The target is a STAS-like domain-containing protein from Alphaproteobacteria, and the sequence shown may be only one domain of it: MGKPVVVNVADKFGRFAAGRYRSDGPSSGQEFREEIAEPALAGGADVVLNMDGMLAFPASFLDEAFGGLVREAIRQGEDAQALIARITIVSSEDPFVAEMARRCMMQAMKNYRP

The binder is a 66-residue minibinder, and the starting design reads: MSFSEFLRKLREYVDFVLENINSPDALLDAIAVVAMAYLRDPSFEELAREAIRRLREKYERVKAAQ

The predicted pose of the binder on its target:
Amino acid sequence: MGKPVVVNVADKFGRFAAGRYRSDGPSSGQEFREEIAEPALAGGADVVLNMDGMLAFPASFLDEAFGGLVREAIRQGEDAQALIARITIVSSEDPFVAEMARRCMMQAMKNYRP
Amino acid sequence: MSFSEFLRKLREYVDFVLENINSPDALLDAIAVVAMAYLRDPSFEELAREAIRRLREKYERVKAAQ
């Protein structure tokens, strides 16, 4: 299908990333996954998530935001590896963020059993 | 990103967490964020120590309330 869906996360979600679940407070990885990432992926297009402009990326946020995407795909019987291949993470301000996010997805694919 | 811009962002992040986040695990993650930033650039040691002290104190309060 051609052009990817591009999301500028700091604009669409906000500049803060904190916590794993909505119950932890605002700007959680669960909120990001449910309100930003999953809707962007729903149409079947490839997705580019531009993380530049965000202030910080706690491990719990990344695990729920990105690991959670993979876990949800597995729960739905979807191909996790194909899902991961659709996602590009842009983090030019801190390339380690993209590496960590990818690690979260790979760990979820490797370890998650519904 | 300039050093002064990095410090401003880190300060804003810590303030956001202290004002909005009550999960013990999320508070520990914030401490880790500050610690990793300090290890990467020790020139802001005073800010890092103060941030960690404030975050640890909130962690203890939240744990005690559970």

No experiment stands behind this section; the structures and the binding effects alike are computational predictions.

The site on the target is built mostly from loops. One stretch runs from R15 through F16, A17 and A18 to G19, a second covers G25, P26 and S27 next to the helical residue D24, and a third runs from L55 to P58, with S60 just beyond it in a helix. E93 and D94 add negative charge at one edge, near F96. The surface is therefore mixed, with small and greasy patches bordered by charged residues.

In the starting model, helix 1 of the binder covers much of this site. Binder K9 packs on target L55 and forms a salt bridge with E93, E12 pairs with R15, Y13 packs on A56 and P58, and F16 packs on target F16, A18 and S27. N20 rests on P26, while R8 lies close to the like-charged R15. In the following loop, I21 packs on A18 and S23 hydrogen-bonds to D24. On helix 2, D29 hydrogen-bonds to S60, V33 packs on P58, and R40 forms a salt bridge with D94. Each mutant below is compared with the parent, meaning the best design so far.

## Trial 1: Y13H + I21K

The first mutant changes two binder residues that touch the target. Y13, on helix 1, packs on A56 and P58; I21, in the loop after that helix, packs on A18. What Y13H + I21K does, basically, is reduce binding, according to the prediction, and the starting design remains the parent. The model gives no reliable placement for either new side chain, so there are no new contacts to read. One possible reason is that histidine, smaller and more polar than tyrosine, covers the A56 and P58 patch less well, but the pair is not separated here.

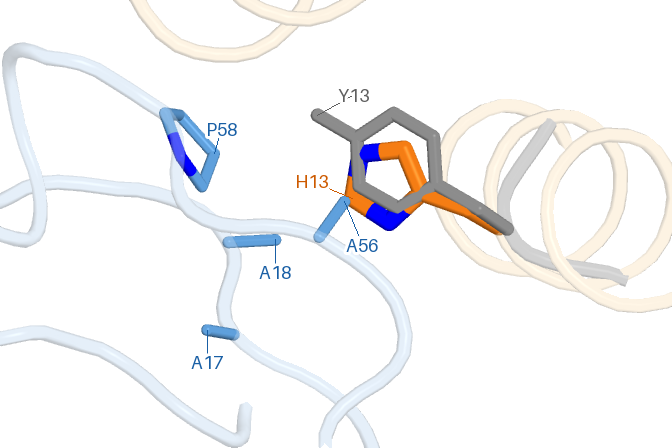
Y13H, laid onto the earlier design's pose, with the old side chain in gray, the new one in orange and target residues A17, A18, A56 and P58 in blue. These views use one predicted model apiece and draw its polar contacts as dashes; some don't hold up in repeat predictions, and the text doesn't count them.

## Trial 2: M1P + Y13W

The second mutant returns to Y13 and its packing on A56 and P58, this time with tryptophan, and also replaces M1, which has no lasting contact with the target. M1P + Y13W is expected to improve binding by a large margin, and the mutant becomes the parent. W13 keeps A56 and P58, adds packing on L55, and hydrogen-bonds to the backbone of A17, whereas P1 makes no lasting contact. The larger aromatic surface of tryptophan probably contributes, although M1P was not tested apart from it.

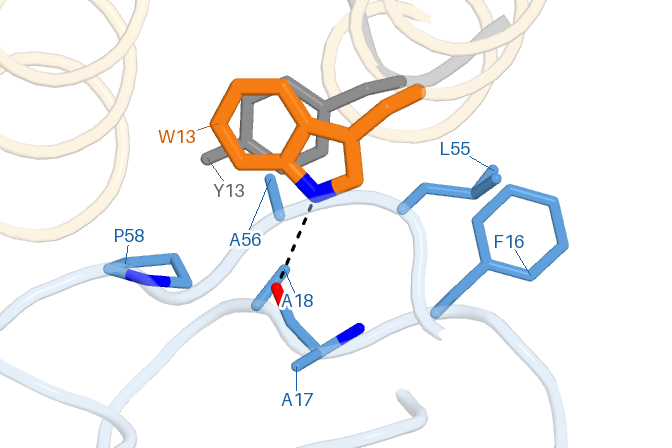
Y13W beside target residues F16, A17, A18, L55, A56 and P58.

## Trial 3: K9R + Y59R

K9, on helix 1, packs on L55 and forms a salt bridge with E93. Y59, on helix 3, does not touch the target. This mutant turns both into arginine. The K9R + Y59R variant's predicted binding to the target outperforms the running best, and both substitutions are carried forward. R9 reproduces the contacts of K9, and R59 adds none. Elsewhere W13 gains packing on target F16, while binder F16 loses A18 and D29 loses a hydrogen bond to the backbone of S60. Arginine preserves the positive charge facing E93, but the contacts do not explain the improvement.

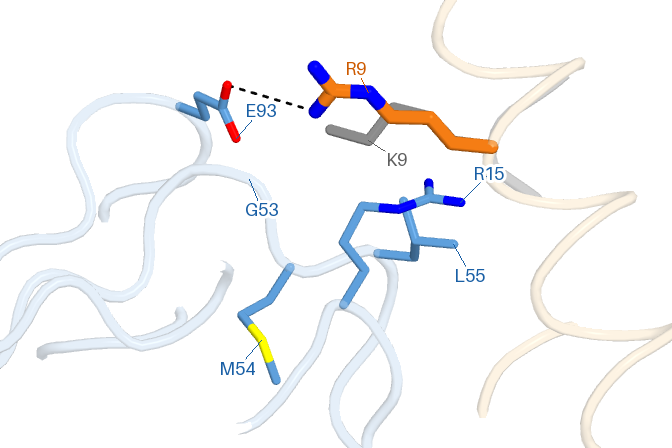
K9R beside target residues R15, G53, M54, L55 and E93.

## Trial 4: P1D + R9M + F16H + I21L

Four positions change together. In the parent, P1 packs on E93, R9 packs on L55 and pairs with E93, binder F16 packs on target F16, P26 and S27, and I21 packs on A18 and G25. The computed consequence of P1D + R9M + F16H + I21L for complex formation is a large loss, and the parent stands. D1 makes no lasting contact and M9 keeps only L55. H16 retains target F16 and hydrogen-bonds to S27, L21 packs on A18 and D24, and R40 gains packing on F96. Removing a positive charge near E93 while adding a negative one may be unfavorable, though the four effects cannot be separated.

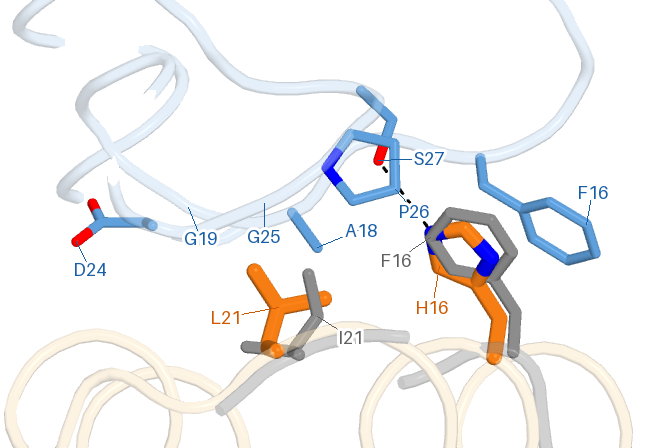
F16H and I21L beside target residues F16, A18, G19, D24, G25, P26 and S27.

## Trial 5: R9N + D29Y

This mutant alters R9, with its L55 packing and E93 salt bridge, and D29, which sits on helix 2 and hydrogen-bonds to S60. What R9N + D29Y does, basically, is reduce binding, and the predicted drop is large; the parent is unchanged. Neither N9 nor Y29 is placed reliably, so their contacts remain unknown. Asparagine is short and uncharged, and tyrosine is far bulkier than aspartate, so either substitution could be at fault.

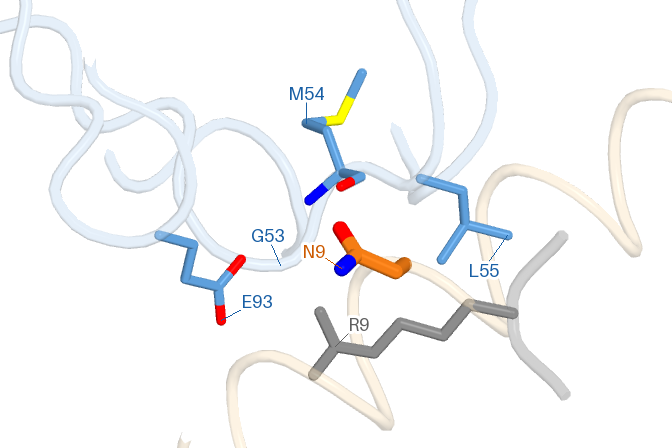
R9N, laid onto the earlier design's pose, beside target residues G53, M54, L55 and E93.

## Trial 6: F6R + F16Y + M36E + L47F

Of the four residues replaced here, only F16 touches the target, packing on target F16, P26 and S27. F6 on helix 1, M36 on helix 2 and L47 on helix 3 have no lasting contact. F6R + F16Y + M36E + L47F is expected to improve binding, and all four substitutions enter the parent. Y16 still packs on target F16 and now hydrogen-bonds to S27, while the other three new residues stay clear of the target. E12 gains packing on L55 and I21 on P26; W13 loses target F16 and N20 loses P26. Tyrosine's added polarity may suit S27, but the gain cannot be assigned to any one substitution.

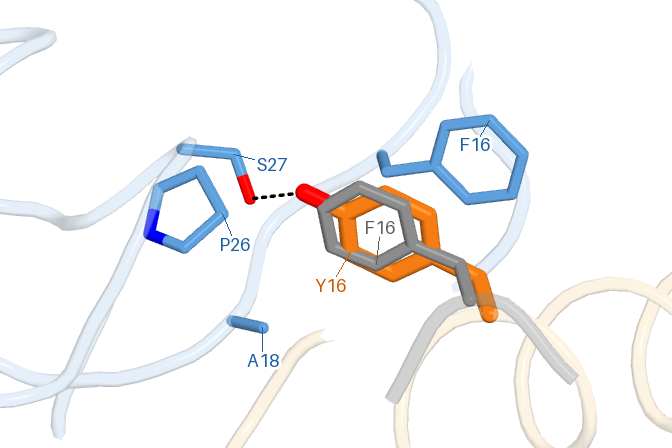
F16Y beside target residues F16, A18, P26 and S27.

## Trial 7: R9M + L10F + V17A + I21L

R9 again holds L55 and E93, and I21 packs on A18 and P26. The other two residues, both on helix 1, make only marginal contact, L10 with A56 and V17 with A18. The R9M + L10F + V17A + I21L variant's predicted binding to the target underperforms the running best, so nothing is carried forward. M9 keeps L55 without the salt bridge, L21 keeps only A18, and F10 and A17 touch nothing steadily. Y16 gains A18, N20 gains P26, and the backbone of N22 bonds to that of D24. The loss of charge opposite E93 may outweigh these gains, though the bundle leaves this open.

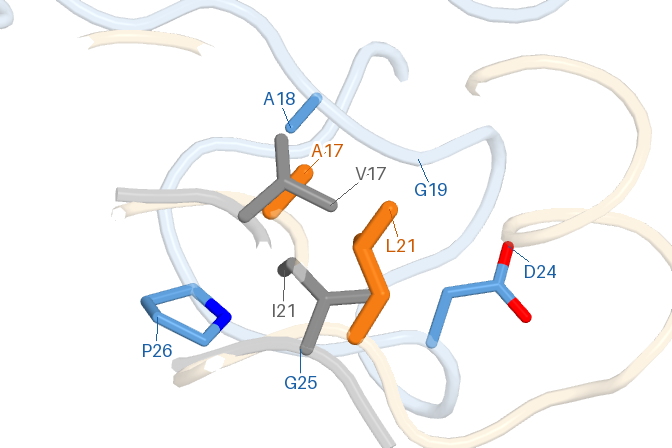
I21L and V17A beside target residues A18, G19, D24, G25 and P26.

## Trial 8: Y16F + R40D

Y16 packs on target F16 and hydrogen-bonds to S27; R40, on helix 2, forms a salt bridge with D94. This mutant restores phenylalanine at the first position and reverses the charge at the second. The computed consequence of Y16F + R40D for complex formation is close to no difference, and the parent is retained. Binder F16 packs on target F16, A18, P26 and S27, whereas D40 makes no lasting contact. N20 gains P26 as I21 loses it. Wider nonpolar packing by phenylalanine may offset the lost polar contacts.

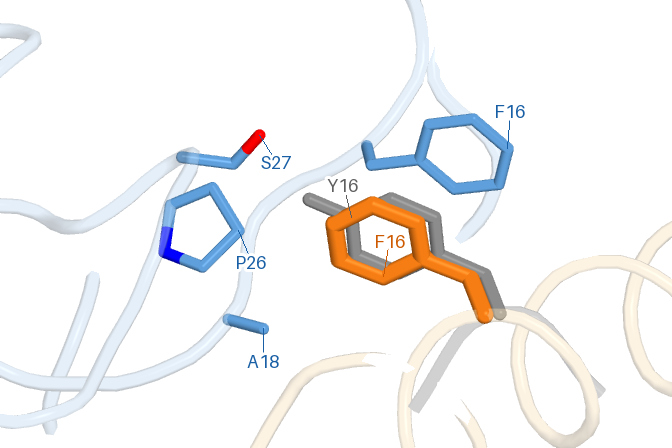
Y16F beside target residues F16, A18, P26 and S27.

## Trial 9: S23R + A26Y

Both residues sit against D24: S23, in the loop, packs on it and hydrogen-bonds to it, and A26, at the start of helix 2, packs on it. What S23R + A26Y does, basically, is reduce binding, by prediction, and the parent stays. Yet R23 forms a salt bridge with D24, and Y26 hydrogen-bonds to D24 while packing on G19, R20, D24 and S60. Y16 also gains A18 and S27, and N20 takes over P26 from I21. The contacts do not explain the loss.

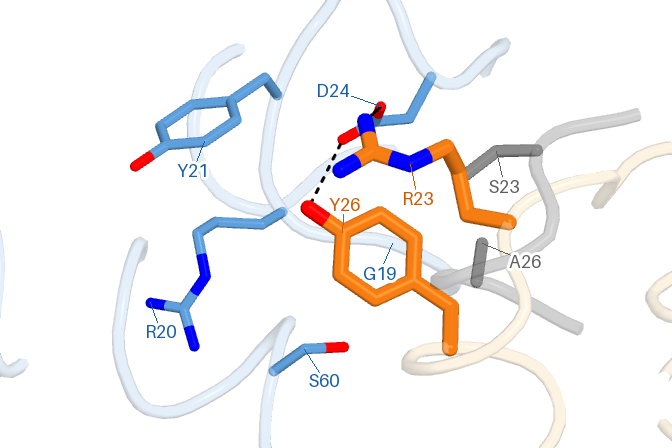
A26Y and S23R beside target residues G19, R20, Y21, D24 and S60.

## Trial 10: R9K + E12R + D29F + R40A

Four contact residues change at once. R9 packs on L55 and pairs with E93; E12 pairs with R15 and packs on target F16 and L55; D29 hydrogen-bonds to S60; R40 pairs with D94. R9K + E12R + D29F + R40A is expected to weaken binding severely, and the parent is kept. None of the new side chains has a trustworthy position. Among the possible causes, E12R sets a positive charge near the positive R15, but no single substitution can be blamed.

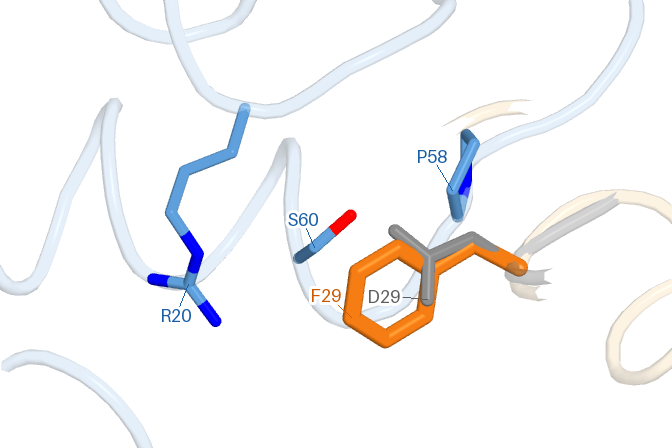
D29F, laid onto the earlier design's pose, beside target residues R20, P58 and S60.

## Trial 11: R9Q + D29I

This mutant replaces R9, which holds L55 and E93, and D29, which hydrogen-bonds to S60. The R9Q + D29I variant's binding to the target underperforms the running best by a wide predicted margin, leaving the parent in place. Q9 keeps L55 but not the salt bridge, and I29 packs on P58 instead of bonding to S60. P26 passes from I21 to N20. Isoleucine's nonpolar side chain cannot replace aspartate's hydrogen bond, which may account for part of the loss.

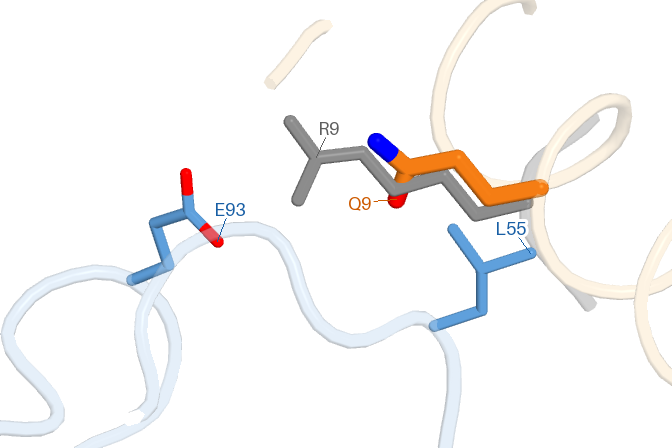
R9Q beside target residues L55 and E93.

## Trial 12: R9N + W13M

R9 is substituted together with W13, which packs on L55, A56 and P58 and hydrogen-bonds to the backbone of A17. The computed consequence of R9N + W13M for complex formation is a large loss, and the parent does not change. N9 retains L55 only, and M13 retains A56 only. E12 loses its packing on target F16 and L55, and I21 loses P26, while Y16 gains a hydrogen bond to the backbone of P26. Methionine lacks tryptophan's broad aromatic surface, a likely part of the cause, though R9N is present too.

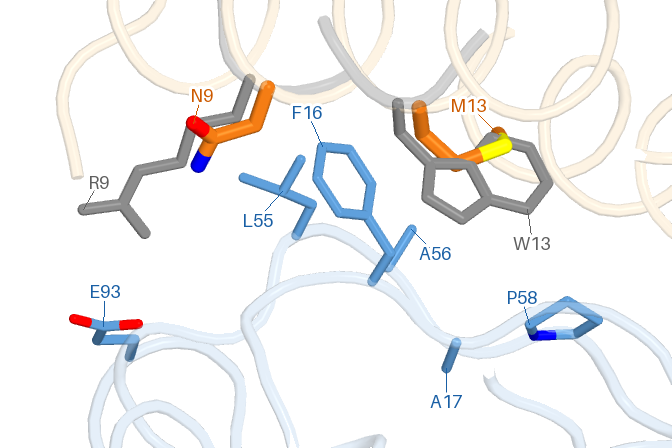
W13M and R9N beside target residues F16, A17, L55, A56, P58 and E93.

## Trial 13: E12I + E60A

E12 forms a salt bridge with R15 and packs on target F16 and L55; E60, on helix 3, has no lasting contact. What E12I + E60A does, basically, is leave predicted binding about as it was, and the parent is retained. I12 still packs on target F16 and L55 but gives up the salt bridge, A60 touches nothing, and I21 loses P26. Isoleucine's nonpolar bulk may make up for the missing charge.

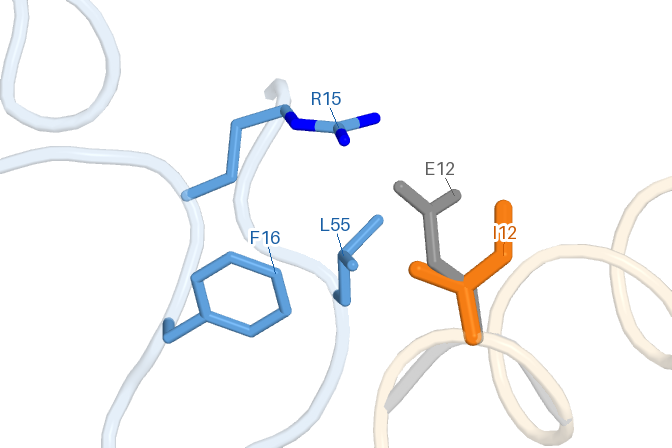
E12I beside target residues R15, F16 and L55.

## Trial 14: Y16I + I21K

Y16 packs on target F16 and hydrogen-bonds to S27, and I21 packs on A18 and P26. Y16I + I21K is expected to leave binding much as it is, and the parent carries on. I16 keeps target F16 but loses S27. K21 packs on target F16, A18, D24 and G25 and hydrogen-bonds to the backbone of A18, D24, G25 and P26. W13 gains target F16 and A18, V17 gains target F16, E12 loses target F16, and A26 loses D24. Lysine's positive charge near D24 may help to balance the losses.

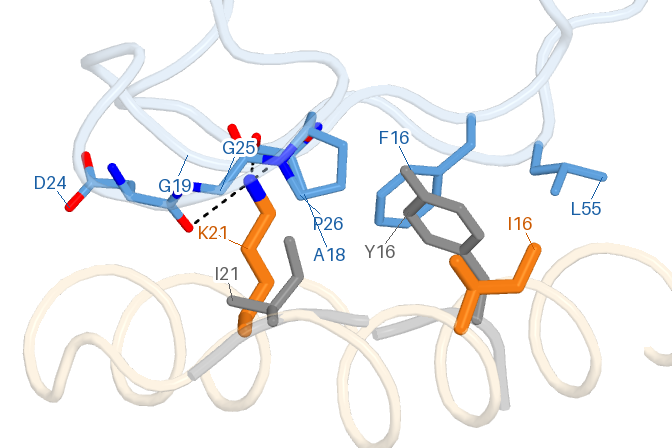
I21K and Y16I beside target residues F16, A18, G19, D24, G25, P26 and L55.

## Trial 15: R9H + L10N

R9 holds L55 and E93, while its neighbor L10 only grazes A56. The R9H + L10N variant's predicted binding to the target roughly parallels the running best, so the parent remains. H9 packs on L55 without the salt bridge, N10 makes no lasting contact, and I21 loses P26. The contacts do not explain why histidine is tolerated, since other uncharged residues at position 9 also keep L55 in mutants that fare worse.

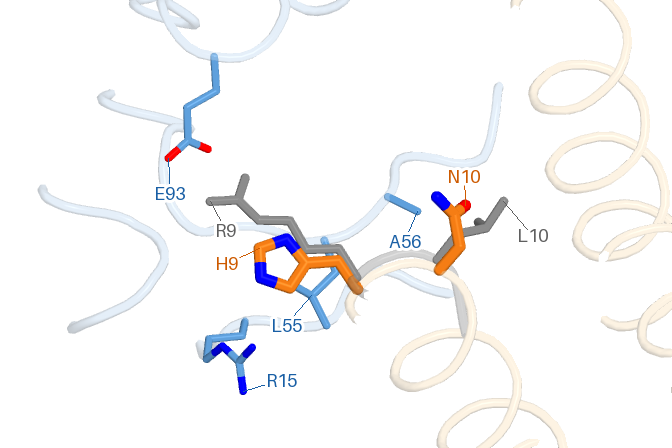
R9H and L10N beside target residues R15, L55, A56 and E93.

## Trial 16: P1A + E12D + I21W + R40Y

P1 has a marginal contact with E93, E12 pairs with R15 and packs on target F16 and L55, I21 packs on A18 and P26, and R40 pairs with D94. The computed consequence of P1A + E12D + I21W + R40Y for complex formation is a large loss, and the parent is kept. W21 packs on A18, G19, D24, G25, P26 and S28 and hydrogen-bonds to the backbone of P26. R9 gains a bond to the backbone of M54, Y16 gains S27, and N20 gains P26. However, D12 has only slight contact with its old partners, A1 and Y40 have none that last, S23 loses its hydrogen bond to D24, and A26 loses its packing there. Aspartate's shorter side chain may be one weakness among several.

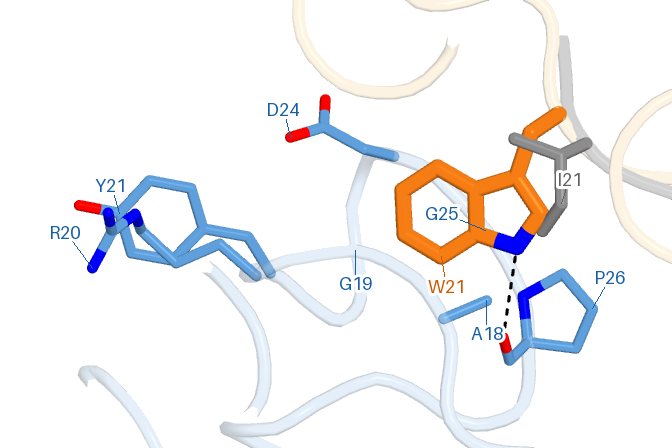
I21W beside target residues A18, G19, R20, Y21, D24, G25 and P26.

## Trial 17: Y16E + N20D + I21A + N22Q

Y16 packs on target F16 and bonds to S27, and I21 packs on A18 and P26; N20 and N22 make slight contact with P26 and D24 respectively. What Y16E + N20D + I21A + N22Q does, basically, is reduce binding, with a large predicted drop, and the parent stands. The binder shifts on the target. E16 packs on P26, D20 and A21 make only marginal contacts, and the backbone of Q22 bonds to that of D24. L10 and W13 gain target F16, and W13 also gains A18, but R9 loses L55 and E93 and E12 loses R15. A charged glutamate is probably a poor replacement for an aromatic ring against target F16, though four changes act together.

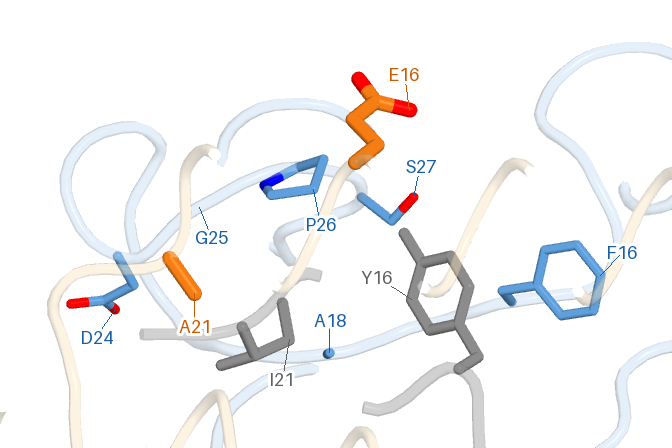
I21A and Y16E beside target residues F16, A18, D24, G25, P26 and S27.

## Trial 18: R9P + E12A

Both residues lie on helix 1: R9 with L55 and E93, E12 with R15, target F16 and L55. R9P + E12A is expected to weaken binding severely, and the parent is unchanged. The binder again shifts. P9 only brushes target F16, A12 touches nothing steadily, R40 loses D94, and D29 gains packing on P58. Proline tends to disrupt helices, which may explain much of this, although E12A is not isolated.

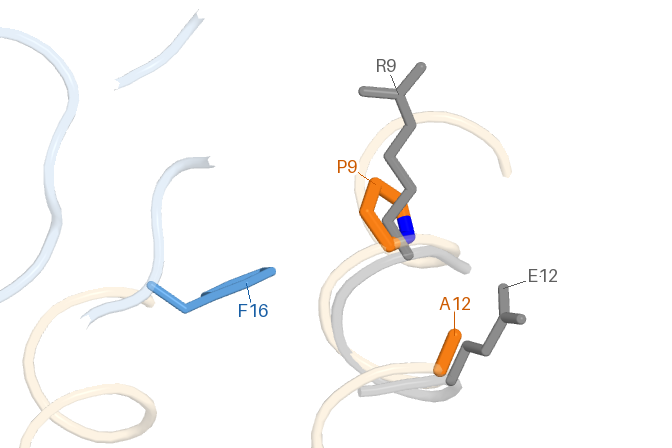
E12A and R9P, with the old binder laid onto the new pose, beside target residue F16.

## The resulting design

The best design overall is the mutant from trial 6, which also carries the substitutions from trials 2 and 3. It is predicted to bind far better than the start, and its modelled interface is confident. Its sequence is: PSFSERLRRLREWVDYVLENINSPDALLDAIAVVAEAYLRDPSFEEFAREAIRRLREKRERVKAAQ

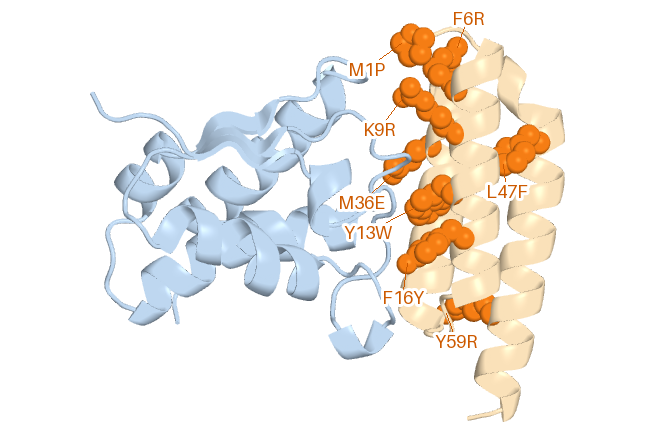
The whole final complex, with the target in pale blue, the binder in pale orange and the side chains that differ from the start as orange spheres.

## What this target wants from a binder

The predictions favor a helix 1 that combines aromatic packing with matched charge. At position 13 they favor a large aromatic residue: tryptophan covers L55, A56 and P58, while histidine and methionine appear only in weaker mutants. At position 9 they favor a positive, extended side chain that packs on L55 and faces E93. Histidine is tolerated once, but asparagine, glutamine, methionine and proline all occur in losing combinations.

Position 16 appears to need contact with target F16. Tyrosine, phenylalanine and isoleucine all serve in some context, whereas histidine and glutamate appear in mutants that fare far worse. Position 12 accepts glutamate, or isoleucine that keeps the packing on target F16 and L55; aspartate, alanine and arginine occur only in poor combinations. Position 21 accepts isoleucine and, beside Y16I, lysine. More contact there is no guarantee, as the I21W combination shows.

On helix 2, the predictions favor keeping D29 near S60: tyrosine, phenylalanine and isoleucine all accompany large losses, but always alongside a change at R9. The R40 pairing with D94 looks useful rather than essential, since R40D is tolerated beside Y16F. Small residues at S23 and A26 seem to suit D24 better than the larger pair tried. V33, which packs on P58, was never varied. What the predictions advise against is proline within helix 1, charge in place of the ring at position 16, and judging a mutant by its number of contacts alone.